Client: The target is the transcription regulator AsnC/Lrp ligand binding domain-containing protein from candidate division MSBL1.

Target sequence: MSKFKFHLQLIGNGVEKMVEAIVLITTAVGMEEEVFDEVRKKPEVQKAVLITGQHDIMAIARADDIEEISKVLMTEVRNIDGVKSTSTSIVLR

Starting minibinder: DNYRPVHVLHFKETFPVKDEDAFNRAFLKVLRAFHRYITLSNKVSEGEEEYAEAAEEAREELLSLIEEANERFPDNLHIESEEYEEPVQ

Consultant: Every structure and every effect of an edit here is inferred from computer predictions, not measured.

Client: In the first round, are F to M at position 27 and I to L at position 38 predicted to make this a weaker binder?

Consultant: Yes, a weaker binder is predicted, so the starting design remains the parent. On the binder's first helix, F27 rests against target L73 and M74, whereas M27 only grazes target M74 and R78. Position 38 meets target L92 either way. Flexible methionine may fill the hydrophobic patch less snugly, but either edit could be responsible.

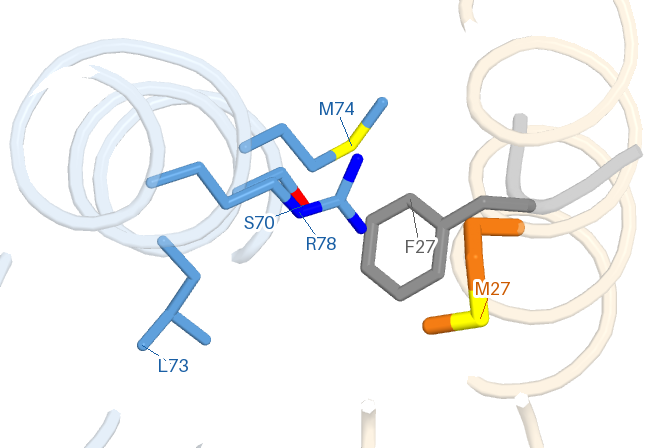
F to M at position 27 near target S70, L73, M74 and R78, with the old side chain gray, the new one orange and target residues blue. In every panel, a dashed line is a polar contact in that particular model; some don't hold up in repeat predictions, and the text doesn't count them.

Client: Would V to W at position 6 be expected to bind less well than the parent?

Consultant: Yes, weaker binding is expected. On the first strand, valine skims target V91 and L92. Tryptophan reaches target L8 and R93, but binder V8 and Y84 both lose target F4, suggesting that the large ring disturbs nearby packing.

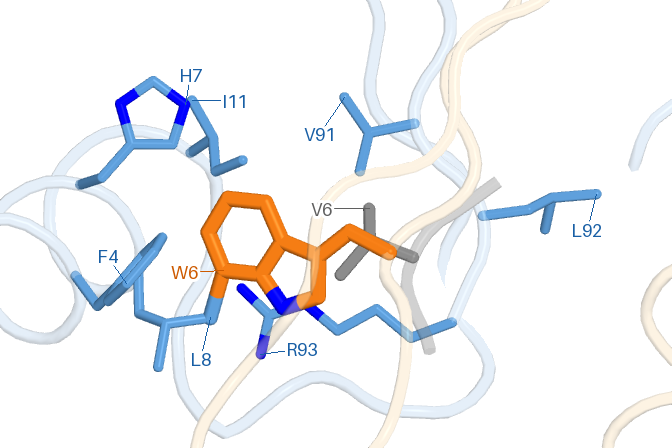
V to W at position 6, with target F4, L8, V91, L92 and R93.

Client: Are L to Y at position 9 and E to Y at position 13 bad news for predicted binding?

Consultant: Yes, very bad news in the predictions. In the parent, these strand residues form backbone hydrogen bonds with target I90 and T86 respectively, and E13 makes a salt bridge with target R78. Tyrosine removes that charge and adds bulk at both sites, but the variant cannot be placed reliably, so its contacts are unknown.

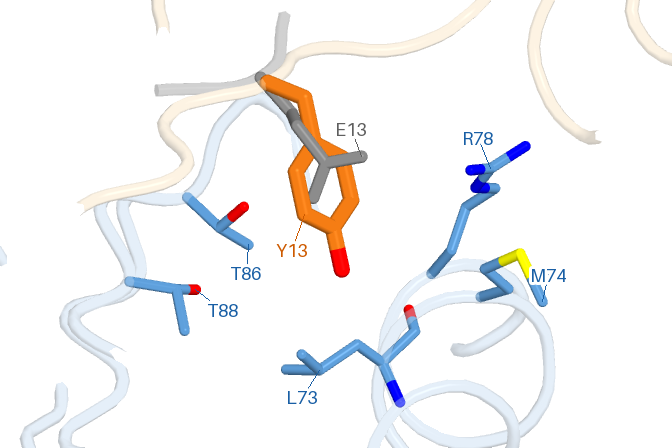
E to Y at position 13, overlaid on the parent's pose near target R78, T86 and T88.

Client: Are L to N at position 9 and L to I at position 28 predicted to weaken the binder?

Consultant: Yes, it is predicted to be far weaker, and it sits differently. Binder N9 loses the backbone bond to target I90, while I28 on the helix touches target T88 as well as the original M74. A polar side chain may unsettle the strand at position 9, though this round doesn't separate the edits.

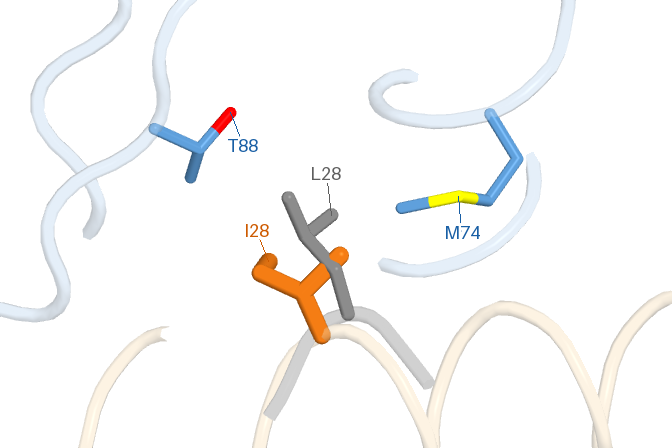
L to I at position 28 beside target M74 and T88, with the parent overlaid on the new pose.

Client: Would one expect V to L at position 6 with V to Y at position 8 to bind less well than the parent?

Consultant: Yes, much weaker binding is expected. Binder V8 nestles against target F4, S89 and V91, but tyrosine only brushes the target strand, and binder L6 makes no lasting contact. Binder H10 gains bonds to target S87 and T88, yet binder H7 loses its backbone pairing with target L92. The larger side chains may pry this end of the strand away.

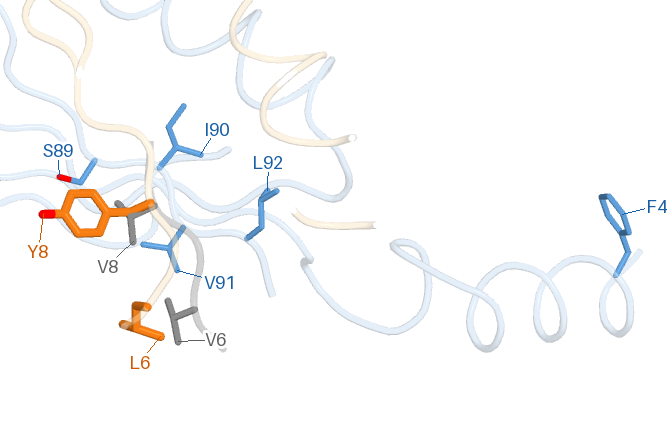
V to Y at position 8 and V to L at position 6, with target F4, S89, V91 and L92.

Client: Is F to V at position 11 bad news?

Consultant: No, it's good news for predicted binding, and this variant becomes the parent. Valine keeps the backbone bond to target T88 and gives up the ring's contact with target I90. A few other contacts also disappear, so contacts don't explain the gain. Valine's branched side chain favors strands, which may help.

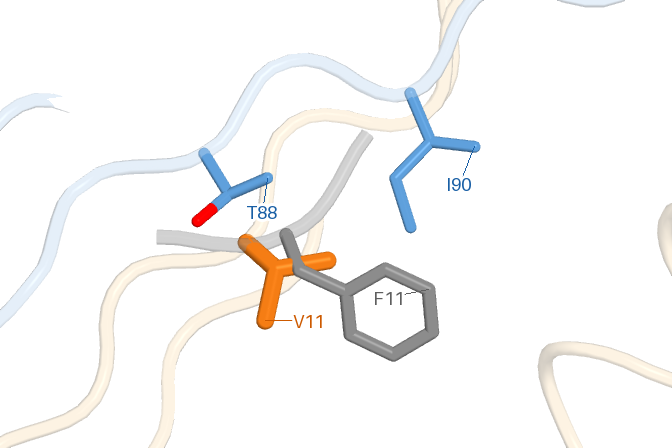
F to V at position 11, with target T88 and I90.

Client: Is H to S at position 35 predicted to make this new parent a weaker binder?

Consultant: Not weaker, just about equivalent in the predictions, so the parent stays. On the first helix, histidine touches target I66 and L92, while serine retains only I66. Reaching L92 from here appears dispensable.

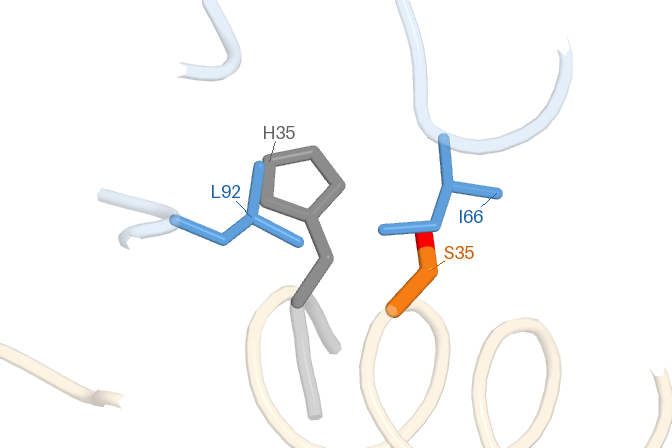
H to S at position 35, with target I66 and L92.

Client: Would one anticipate a loss from E to D at position 20?

Consultant: Yes, weaker binding is predicted. Both acids on the first helix make only glancing contact with target R78, so the contacts offer no clear cause. Perhaps the shorter aspartate holds its charge less favorably toward that arginine.

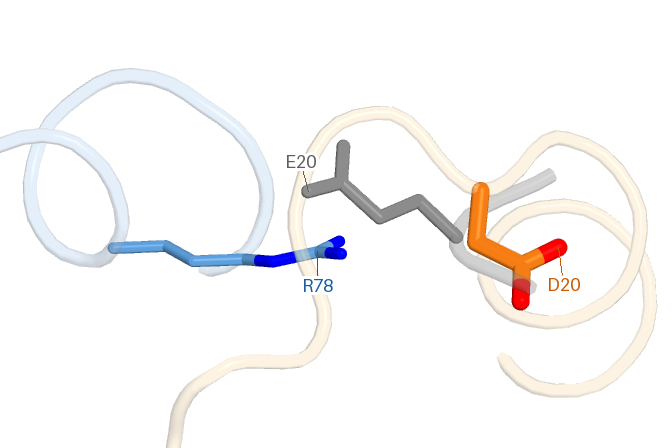
E to D at position 20, with target R78.

Client: Is L to A at position 9 bad news for modelled binding?

Consultant: Yes, the prediction is unfavorable. The backbone bond to target I90 survives, and binder E86 even gains packing against target R93. Leucine's hydrophobic bulk may support the binder's strand from behind, which would also fit the rounds with tyrosine and asparagine here.

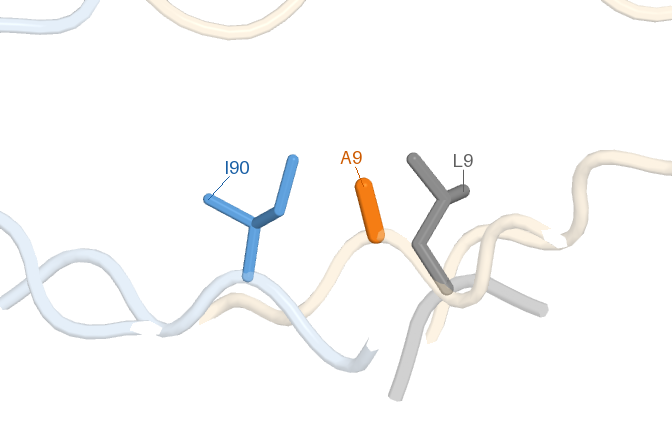
L to A at position 9, with target I90.

Client: Are F to Y at position 23 and F to L at position 27 predicted to give a weaker binder?

Consultant: Not weaker; predicted to be stronger, in fact, and both edits enter the parent. Binder Y23 lies against target R78, which the parent's phenylalanine only skims, and an aromatic ring suits arginine's flat, charged end. Binder L27 lets go of target L73 but, unlike methionine earlier, stays packed against M74. Neither edit can take the credit alone.

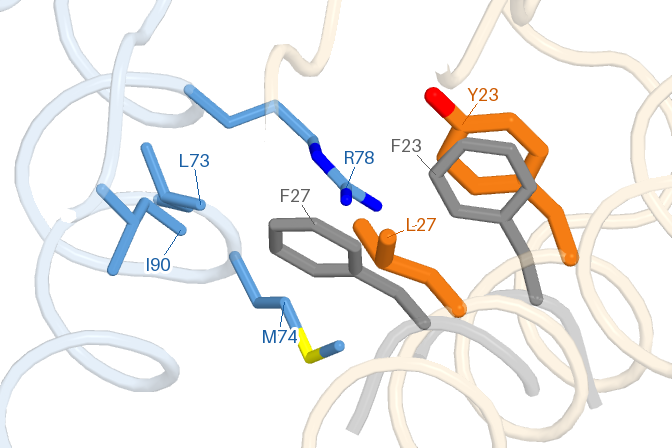
F to L at position 27 and F to Y at position 23, with target L73, M74, R78 and I90.

Client: Would one expect I to A at position 38 to bind less well?

Consultant: No, better binding is expected, and the edit is carried forward. Alanine still meets target L92. Binder V6 now contacts target R93, binder F34 reaches target I90, and binder N42 hydrogen bonds to the backbone of target R93. A smaller side chain plausibly lets the helix settle closer.

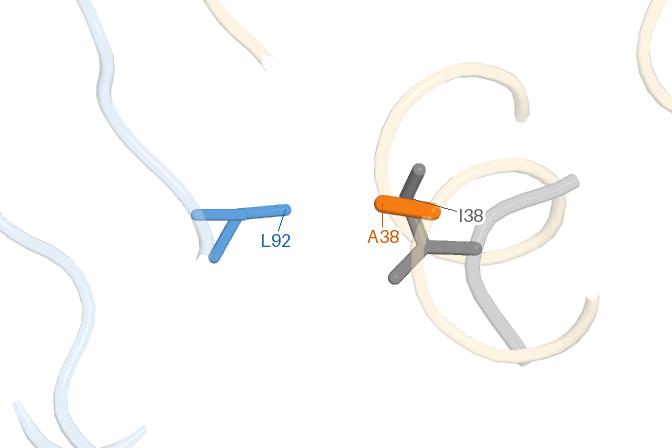
I to A at position 38, with target L92.

Client: Are R to W at position 4 and E to T at position 13 bad news?

Consultant: Yes, they are predicted to hurt. Tryptophan keeps the first strand's contact with target R93 while removing a close pair of positive charges. Threonine keeps the backbone bond to target T86 but forfeits the salt bridge to target R78. That loss is a plausible cause, although tryptophan may contribute.

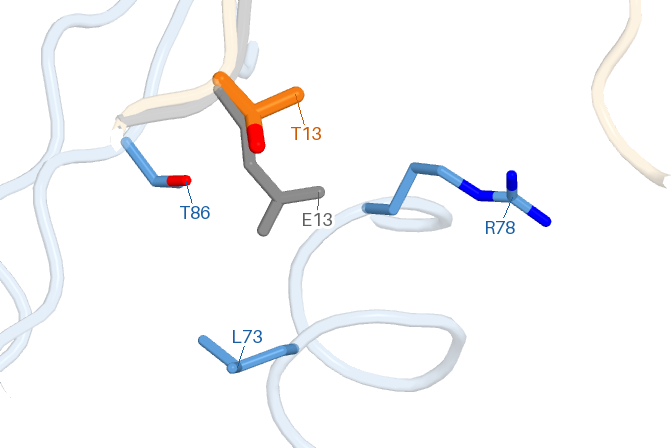
E to T at position 13, with target L73, R78 and T86.

Client: Do K to R at position 12 and N to F at position 42 weaken predicted binding?

Consultant: No, the modelled binding is about equal, and neither is kept. On the strand, R12 makes fuller contact with target S87 than lysine does. On the helix, F42 trades the hydrogen bond to target R93's backbone for packing against target L92 and R93. Gains and losses may cancel.

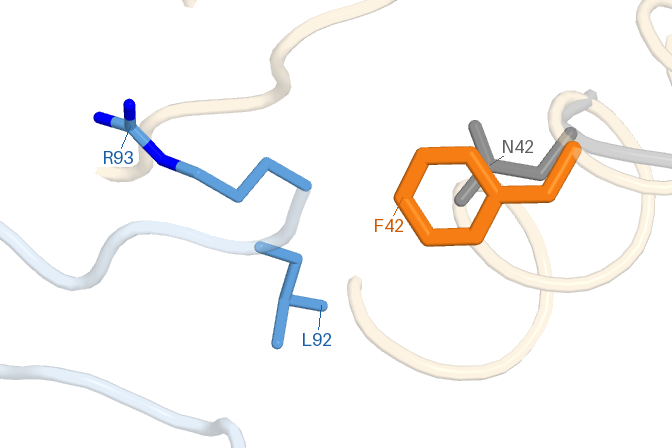
N to F at position 42, with target L92 and R93.

Client: Would E to N at position 46 be expected to bind less well than the parent?

Consultant: No, comparable binding is expected, and the parent stands. Neither side chain at this first-helix position engages the target consistently, so its charge seems to matter little.

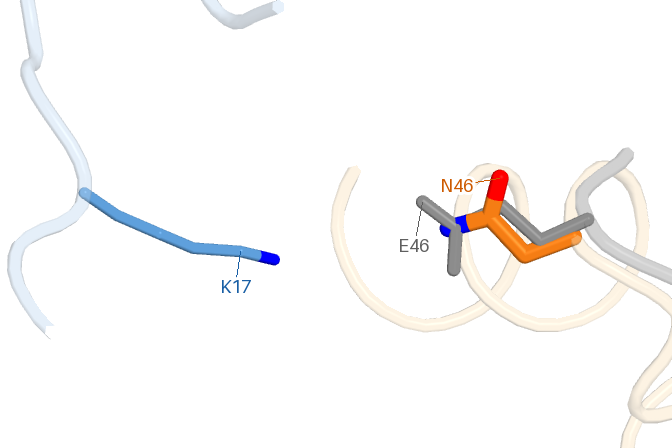
E to N at position 46, with target K17.

Client: Are E to L at position 48 and R to L at position 59 bad news?

Consultant: Neither good nor bad in the predictions, so they aren't adopted. These positions, in a loop and the second helix, lie off the interface before and after. A salt bridge appears between binder E20 and target R78, without evident benefit.

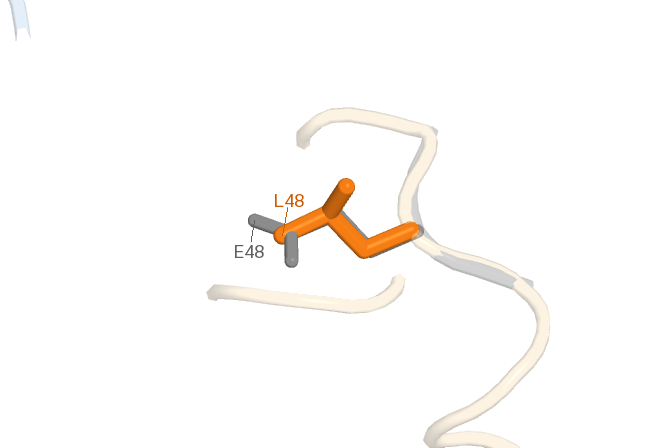
E to L at position 48, with no target residue near enough to draw.

Client: Are Y to R at position 23 and L to K at position 28 predicted to make a weaker binder?

Consultant: Not weaker, just similar by prediction, and the parent is unchanged. Lysine's long stem preserves leucine's contact with target M74. Binder R23 replaces ring packing with a positive charge beside target R78, which loses its bonds to binder E13 and N24. Binder E20 forms a salt bridge with R78 instead, perhaps compensating.

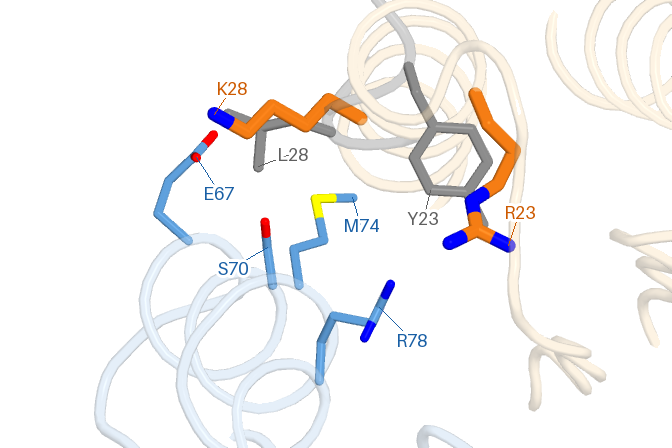
L to K at position 28 and Y to R at position 23, with target E67, S70, M74 and R78.

Client: Would one expect E to H at position 86 to bind less well than the parent?

Consultant: No, comparable binding is expected, and the edit is left out. This second-strand position loses its salt bridge to target R93, and binder N42 loses its bond there too. Binder R4 also no longer holds its like charge close to R93, which may offset those losses.

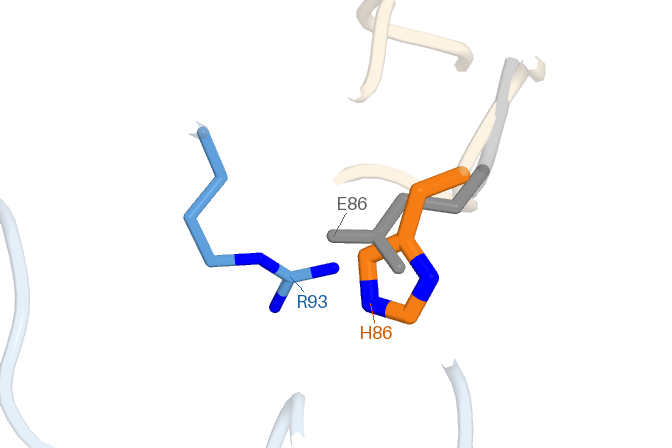
E to H at position 86 near target R93, with the parent overlaid on the new pose.

Client: Which design ranks best overall?

Consultant: The one with F to V at position 11, F to Y at position 23, F to L at position 27 and I to A at position 38. Its predicted binding is far better than the starting design's, and its interface is modelled with confidence.

Its sequence is: DNYRPVHVLHVKETFPVKDEDAYNRALLKVLRAFHRYATLSNKVSEGEEEYAEAAEEAREELLSLIEEANERFPDNLHIESEEYEEPVQ

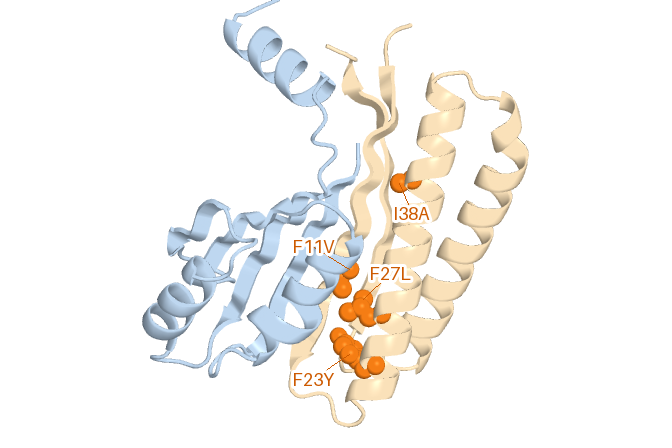
The whole final complex, with the target pale blue, the binder pale orange and side chains that differ from the start as orange spheres.

Client: What does this target want from a binder?

Consultant: The predictions favor a strand whose backbone, at binder positions 7, 9, 11, 13 and 15, pairs with target L92, I90, T88, T86 and K84. They prefer compact valines at 6, 8 and 11 and leucine at 9. On the adjoining helix, they favor leucine at 27 and an aliphatic stretch at 28 against target M74, with F34 and a small residue at 38 over target L92. Around target R78, the best design has glutamates at 13 and 20, rings at 15 and 23, and a hydrogen bond from N24. The preferences at 8, 13, 23, 27 and 28 rest on paired edits, and those at 15, 24 and 34 on contacts alone.

The predictions argue against bulky residues at 6 and 8, replacing leucine at 9, shortening the acid at 20, or leaving target R78 without a salt bridge. Binder positions 12, 35, 42, 46, 48, 59 and 86 appear more forgiving, at least toward the edits tried.